Client: How does an antibody grip a site where greasy methionines and prolines lie among charged side chains? My target is the Ig-like domain-containing cytochrome c-type biogenesis protein H from Caballeronia, possibly just one domain of it.

Target: MPDLAPYIAQQAQKNIDKTRSIFATGSAASLEVRVRLSPALTQRVRPTDTVFVYALADDGSRMPLAVQRLSANQFPATVYLDDSMSMTPSRRLSDFAHVSIDARVSATGQARPAPGDLTGSSGPVSTKDAGVIEVTIGEFVR

Starting Fv: VH: QVQLQQSDAELVKPGASVKISCKASGYDFETLSMHWVKQKPEQGLEWIGYIIALLDYTKYNEKFKGKATLTADKSSSTAYMQLNSLTSEDSAVYFCKMTVADYWGQGTTLTVSS VL: DIVMTQSQKFMSTSLGNRVSVTCKASQNIGTKVAWFQQKPGQSPKTLIYSASNRHSGVPDRFTGSGSGTDFTLTINNVQSEDLAEYFCQQGYTDPLTFGGGTKLEIK

Computed backbone of the complex, before any changes:
Amino acid sequence: MPDLAPYIAQQAQKNIDKTRSIFATGSAASLEVRVRLSPALTQRVRPTDTVFVYALADDGSRMPLAVQRLSANQFPATVYLDDSMSMTPSRRLSDFAHVSIDARVSATGQARPAPGDLTGSSGPVSTKDAGVIEVTIGEFVR
Amino acid sequence: QVQLQQSDAELVKPGASVKISCKASGYDFETLSMHWVKQKPEQGLEWIGYIIALLDYTKYNEKFKGKATLTADKSSSTAYMQLNSLTSEDSAVYFCKMTVADYWGQGTTLTVSS
Amino acid sequence: DIVMTQSQKFMSTSLGNRVSVTCKASQNIGTKVAWFQQKPGQSPKTLIYSASNRHSGVPDRFTGSGSGTDFTLTINNVQSEDLAEYFCQQGYTDPLTFGGGTKLEIK
Repeated sequence: MPDLAPYIAQQAQKNIDKTRSIFATGSAASLEVRVRLSPALTQRVRPTDTVFVYALADDGSRMPLAVQRLSANQFPATVYLDDSMSMTPSRRLSDFAHVSIDARVSATGQARPAPGDLTGSSGPVSTKDAGVIEVTIGEFVR
Repeated sequence: QVQLQQSDAELVKPGASVKISCKASGYDFETLSMHWVKQKPEQGLEWIGYIIALLDYTKYNEKFKGKATLTADKSSSTAYMQLNSLTSEDSAVYFCKMTVADYWGQGTTLTVSS
Repeated sequence: DIVMTQSQKFMSTSLGNRVSVTCKASQNIGTKVAWFQQKPGQSPKTLIYSASNRHSGVPDRFTGSGSGTDFTLTINNVQSEDLAEYFCQQGYTDPLTFGGGTKLEIK
């Protein structure tokens, strides 16, 4: 099977480097997220499965504020989420005092969750002063 | 490093349709909204709408519903705007803009002339 | 729809001066304002986002301020390359709307 992990890791690093360059002089929120897979779930995940890491506002909306994609062979991984990755201008990451950081392993690579996907959440975290945010994928999407 | 390259200027007749492209390079095409903006001299800038390719989600300014259709090709990182039933009022420069990272395409001039 | 009003359509100044371009929103939009510069014959370029954050590569002499309904783009030490039109845009709610623009002339 072709190993896509180097390509995906290269794209993720390019996004991080560009983002840091764009906001080097700004005060925009930047969240450092460490994502890992629960050891109990290792056999349920293929190395090529897609991992979404995304921020949700505390306003009940299921539309992510920001999304990063990874491959499952990158666990444990560190990703960064900030305003340069906000999906829409009306819902920037820095517009919210608190967000939750969720991660999901998807076998299909689709943005919509499906039953059998694996998930984890940080719970509520501050966008200003969160330190390193830990997310462990340890549950099934029902 | 983000670059947005738009298709060439178009000269078309009233009643026709046109499809303007915007190719993104440098990543983030699917996870960020791609916006389209119309600019006419003396009328300023008008927001047409956006597409988020990851979600297959579009949002339109009500003024442009029925006039504009936004689509995207994830594999080529290219967004498209189709304009239908063209009239002289559609003559303008059209920009694509990747939001938040705030990069603008170079613009595509559309001239609708009989 | 939120109306963004730039009350001065034209402004004229001399090199080295300080100018302020204003923009007023028809309702409270927090800090969800961006400022763009458009030089003649060019596409717009982002200067400021979220009311006060400079986009990468934008000189320190450009500053943004304001919240709620009243926003200001301030250009200190105006340079000849600042000959442009300046637009505000609200990012608070759809449809996203632009101000009418302010053309800055340098004499």

Consultant: It has to match both chemistries. Initially, heavy CDR-H2 covers target M63 and M87, while heavy E30 and light K32 form salt bridges with target R69 and D95, respectively. Numbering is sequential along each chain. All structures and binding outcomes here are computed, not measured.

Client: Would I regret ordering heavy Y27A with heavy I52T?

Consultant: Probably; predicted binding gets far worse. Heavy I52 rests against target M63 and M87, while heavy Y27 has no steady contact. The variant has no reliable pose. Threonine may cover the methionines poorly, or the tyrosine may support its own loop.

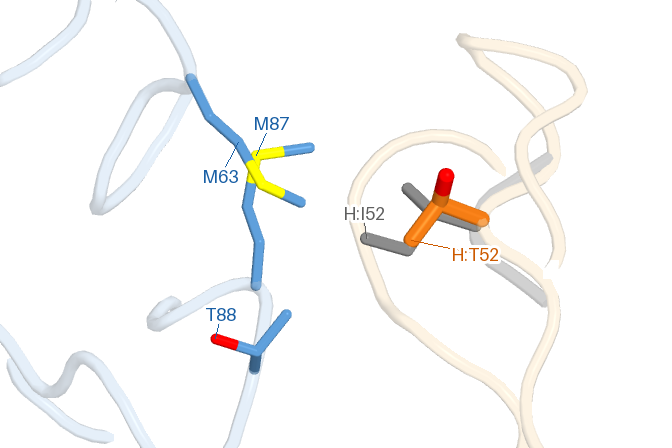
Heavy I52T near target M63, M87 and T88 on the earlier pose, with the old side chain gray, the new orange and the target blue. In every panel, a dashed line is a polar contact in that particular model; the text goes by what most predictions agree on, which may be fewer bonds.

Client: Verdict on heavy S33Y with light Y49L?

Consultant: Strongly detrimental, by prediction. Heavy S33 hydrogen-bonds to the backbone of target M87, and light Y49 grazes target R92. No convincing complex emerges, perhaps because tyrosine is too bulky for serine's place.

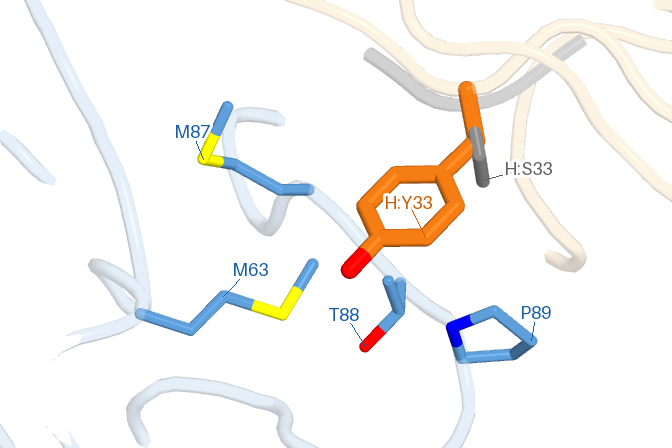
Heavy S33Y on the earlier pose, beside target M63, M87, T88 and P89.

Client: Would heavy Y50E with light S56T bind better or worse than the current lead?

Consultant: Far worse, the prediction says, with no dependable pose. Heavy Y50 lies against target T88; light S56 makes no lasting contact. Replacing an aromatic ring with a charge plausibly spoils that packing.

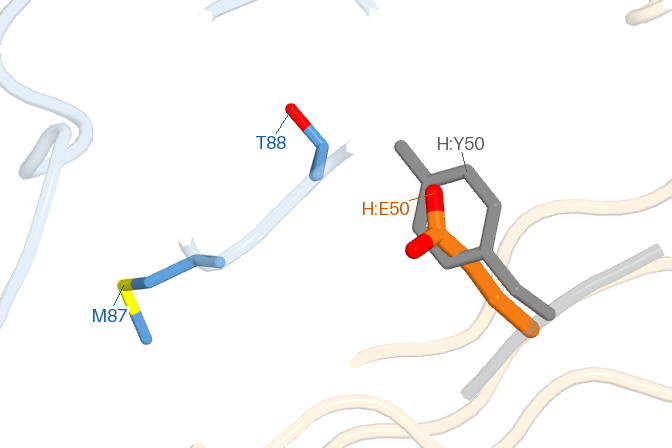
Heavy Y50E on the earlier pose, beside target M87 and T88.

Client: Would heavy L54G bind any differently?

Consultant: Yes, it is expected to bind much more weakly. Heavy L54 meets a hydrophobic patch of target F52, V67 and A111. Glycine has no side chain to cover it, which may explain why the pose becomes uncertain.

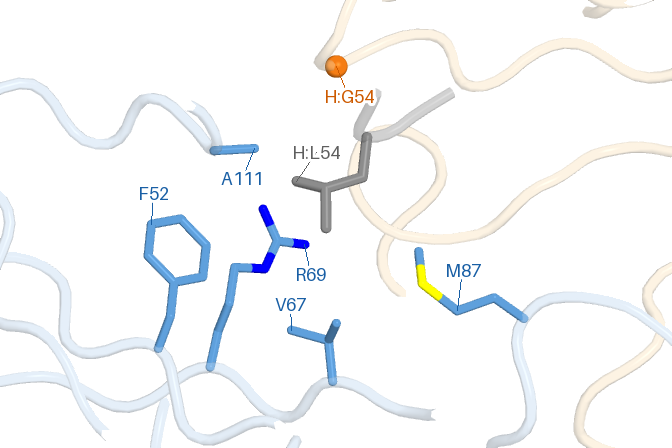
Heavy L54G on the earlier pose, near target F52, V67 and A111.

Client: Should I worry about heavy L55F?

Consultant: No, predicted binding improves greatly, making this the current lead. Leucine touches target M63 and M87; phenylalanine spans target M63, P64, V67 and A111, so its broad ring seems to fill this surface better. The pose shifts, with heavy H35 gaining a hydrogen bond to target M87's backbone as heavy S33 loses its backbone-to-backbone bond there.

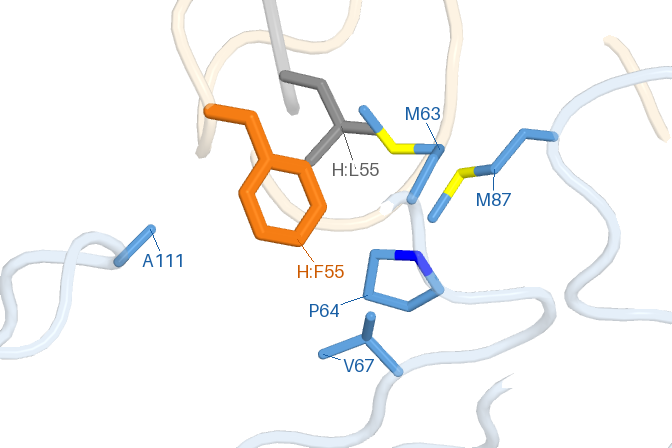
Heavy L55F among target M63, P64, V67, M87 and A111.

Client: Would I regret heavy S33Y with light N53K?

Consultant: Probably; computed binding falls sharply. Heavy S33 still nestles against target M87 and bonds its backbone, whereas light N53 has no steady partner. Both variants carrying this tyrosine lack a trustworthy pose, which suggests crowding, though neither isolates it.

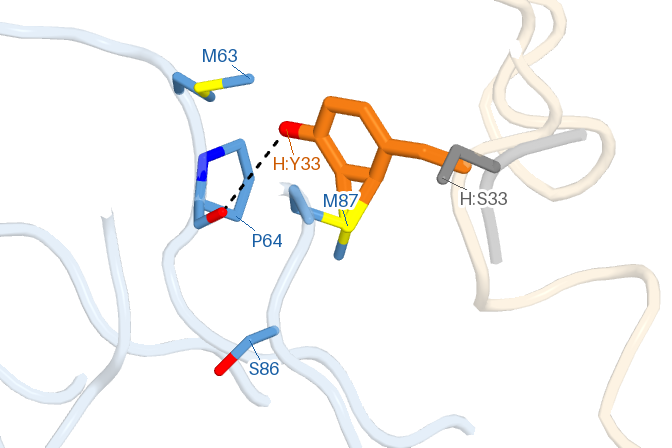
Heavy S33Y near target M63, P64, S86 and M87.

Client: Your verdict on heavy D28Q, heavy L32K and light N53K?

Consultant: Neutral in the prediction, so the current lead stays. Heavy Q28 trades a salt bridge with target R69 for packing and a hydrogen bond to its backbone. Heavy K32 touches target M85 as leucine does, and light K53 only brushes the target. Gains and losses may cancel.

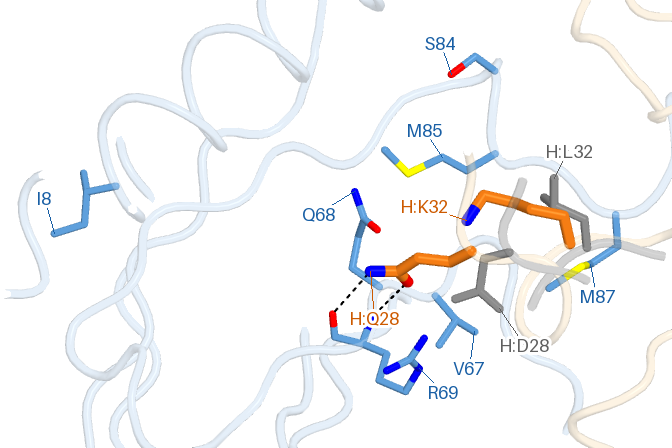
Heavy L32K and D28Q near target Q68, R69 and M85.

Client: Is heavy D28Q alone better or worse?

Consultant: Far worse, as modelled. The salt bridge to target R69 goes, and glutamine now settles against target Y7. Heavy H35 also loses its bond to target M87. Apparently one or both companion edits in the previous variant offset this cost.

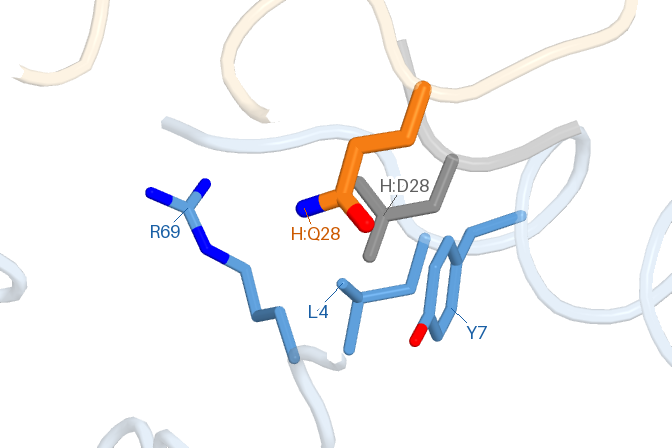
Heavy D28Q with target L4, Y7 and R69.

Client: Would heavy E30T, heavy T99V and light K32Y change binding?

Consultant: Yes, it is predicted to weaken greatly. Heavy T30 and light Y32 replace salt bridges to target R69 and D95 with hydrogen bonds. Heavy V99 meets target P89, giving up threonine's hold on target M87. The lost charge pairs may outweigh the tyrosine's added packing.

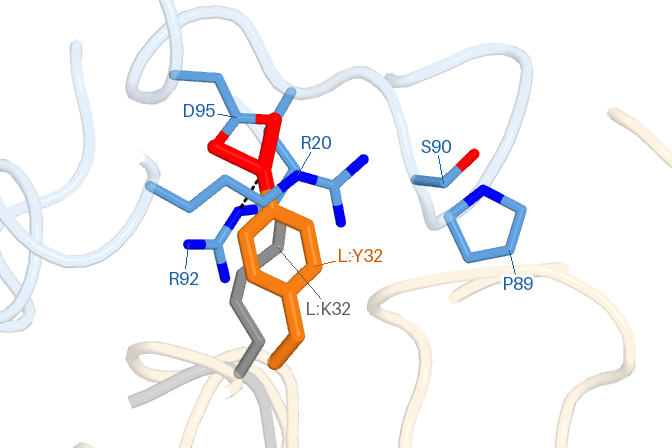
Light K32Y near target P89, S90, R92 and D95, with the old binder laid onto the new pose.

Client: Is heavy T31Q with heavy L54N cause for worry?

Consultant: Yes, predicted binding is far poorer, with no clear pose. Heavy T31 only skims the target, but heavy L54 sits against target F52 and A111. Polar asparagine probably suits that patch badly, consistent with the glycine result.

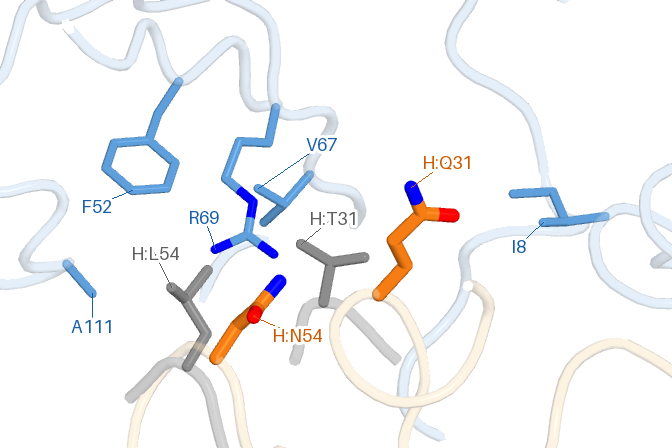
Heavy T31Q and L54N on the earlier pose, near target F52, V67, R69 and A111.

Client: Would I regret ordering heavy L32K with light R54Y?

Consultant: No, modelled binding improves, and both edits join the current lead. Heavy K32 keeps leucine's contact with target M85, presumably through its hydrocarbon stem, and neither residue at light 54 steadily touches the target. Heavy V100 picks up target P89 as the pose shifts, but the contacts don't clearly explain the gain.

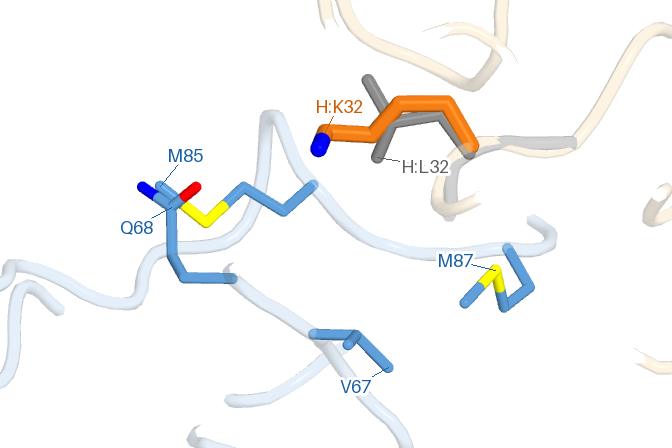
Heavy L32K near target Q68 and M85, with the old binder laid onto the new pose.

Client: Verdict on heavy Y50F, light G91N and light D94E?

Consultant: Detrimental, as computed. Heavy F50 stays against target T88, and light E94 gains a hydrogen bond to target S90. However, light N91 loses glycine's backbone bond to that serine, and heavy H35 loses its bond to target M87. Those backbone links may matter more.

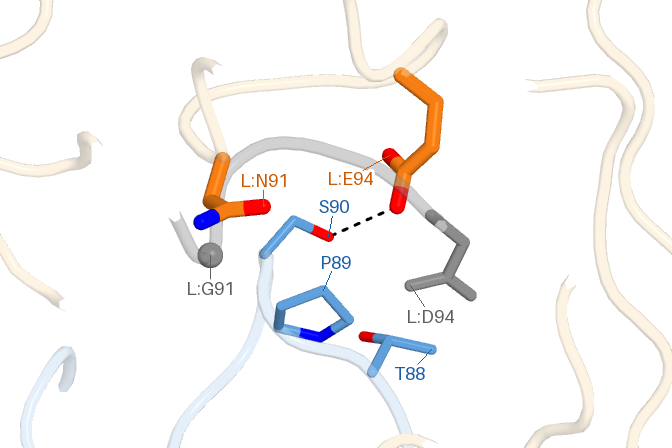
Light G91N and D94E beside target T88, P89 and S90.

Client: Better or worse with heavy D28Q, heavy T99V and light S50G?

Consultant: Better, by prediction, and this becomes the current lead. Heavy V99 presses against target T88 and P89, where threonine only grazes target S84 and S86. Heavy Q28 exchanges the salt bridge for packing and a backbone bond with target R69, while light G50 gives up a hydrogen bond to target R92. Heavy K32 now bonds target Q68 and may help accommodate the glutamine, though no single edit can take the credit.

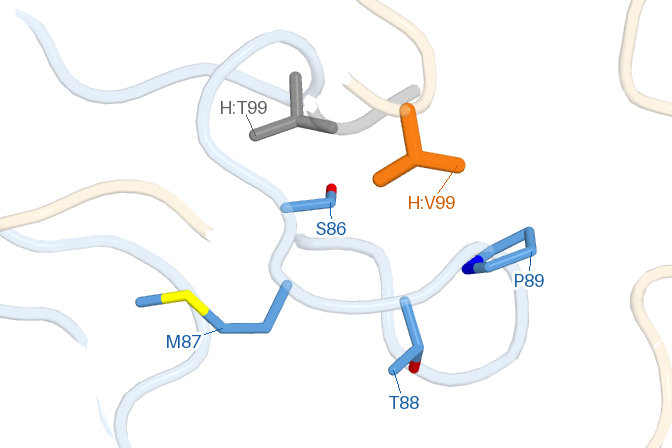
Heavy T99V near target S86, M87, T88 and P89, with the old binder laid onto the new pose.

Client: Would heavy H35V with light S52Y make a difference?

Consultant: Yes, expected binding is much weaker. Valine cannot supply histidine's hydrogen bond to the backbone of target M87. Light Y52 finds a new contact at target F23, apparently too little to compensate.

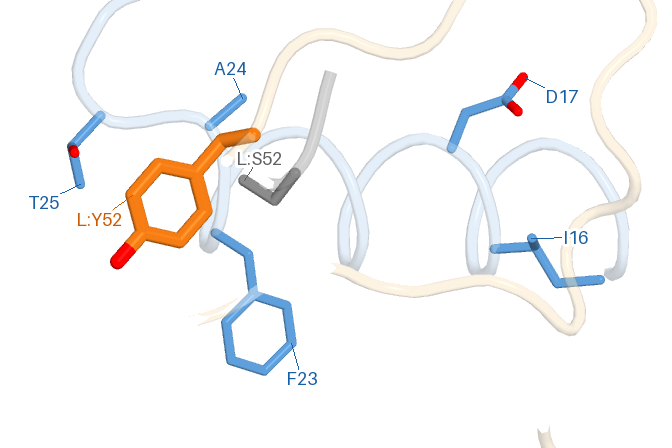
Light S52Y near target F23, A24 and T25.

Client: Should heavy V99T, light T31S and light Y54R worry me?

Consultant: Yes, binding is predicted to worsen. In the current lead, light Y54 leans on target R20; arginine loses that contact and could be repelled. Heavy T99 bonds target M87's backbone but lacks valine's contact with target P89. Light 31 has no steady contact either way, so either reversion could be responsible.

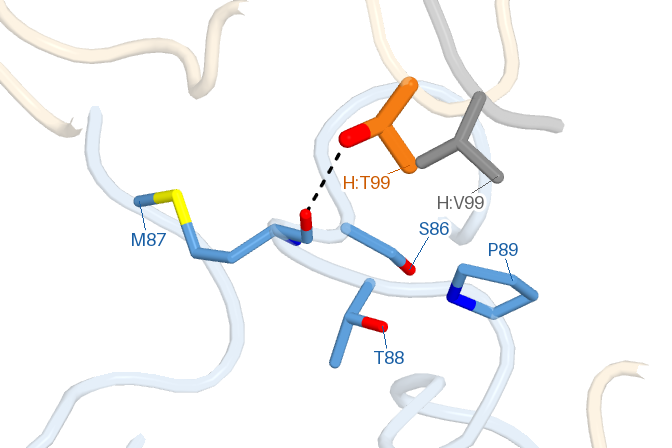
Heavy V99T beside target S86, M87, T88 and P89.

Client: Would I regret heavy Q28Y with light Y54F?

Consultant: Probably; predicted binding drops steeply, and no credible pose remains. Tyrosine may not fit where heavy Q28 bonds target R69, and light F54 removes a hydroxyl from the ring against target R20. Their effects can't be separated.

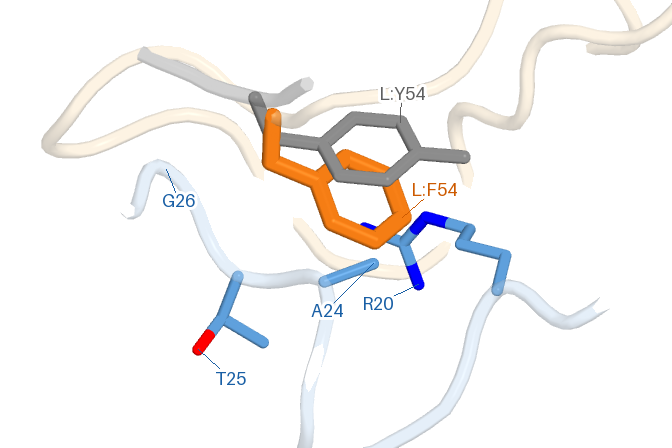
Light Y54F on the earlier pose, near target R20, A24, T25 and G26.

Client: Which design is best overall?

Consultant: The one carrying heavy D28Q, L32K, L55F and T99V with light S50G and R54Y. It has a confidently modelled interface and far better predicted binding than the start.

Final Fv: VH: QVQLQQSDAELVKPGASVKISCKASGYQFETKSMHWVKQKPEQGLEWIGYIIALFDYTKYNEKFKGKATLTADKSSSTAYMQLNSLTSEDSAVYFCKMVVADYWGQGTTLTVSS VL: DIVMTQSQKFMSTSLGNRVSVTCKASQNIGTKVAWFQQKPGQSPKTLIYGASNYHSGVPDRFTGSGSGTDFTLTINNVQSEDLAEYFCQQGYTDPLTFGGGTKLEIK

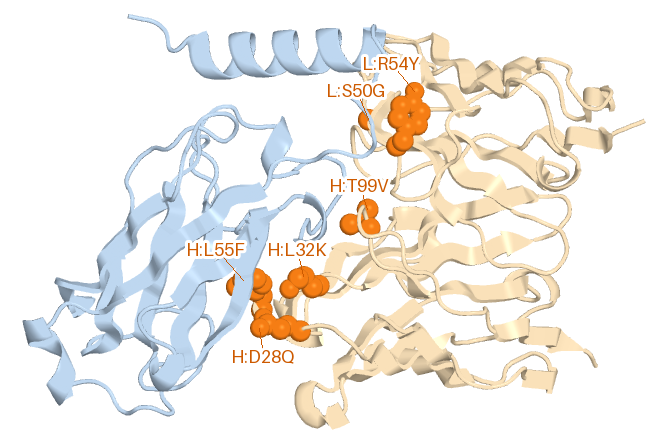
The whole final complex, with the target pale blue, the binder pale orange and side chains that differ from the start as orange spheres.

Client: So what does this target want from a binder?

Consultant: The predictions favor hydrophobic cover over target F52, M63, P64 and A111. Heavy L54 and F55 have the clearest support, from single edits, with heavy I52 alongside. Along target M87 to S90, they favor small heavy S33, hydrogen-bonding heavy H35, aromatic heavy Y50, nonpolar heavy V99 and light G91 for its backbone bond, though that evidence comes from combined edits.

Around the rim, they favor acidic heavy E30 against target R69, basic light K32 against target D95, and light Y54 against target R20. Heavy Q28 fares acceptably only in variants that also carry heavy K32. They argue against glycine or asparagine at heavy 54, bulk at heavy 33, an acid at heavy 50, and giving up salt bridges or backbone hydrogen bonds without compensation.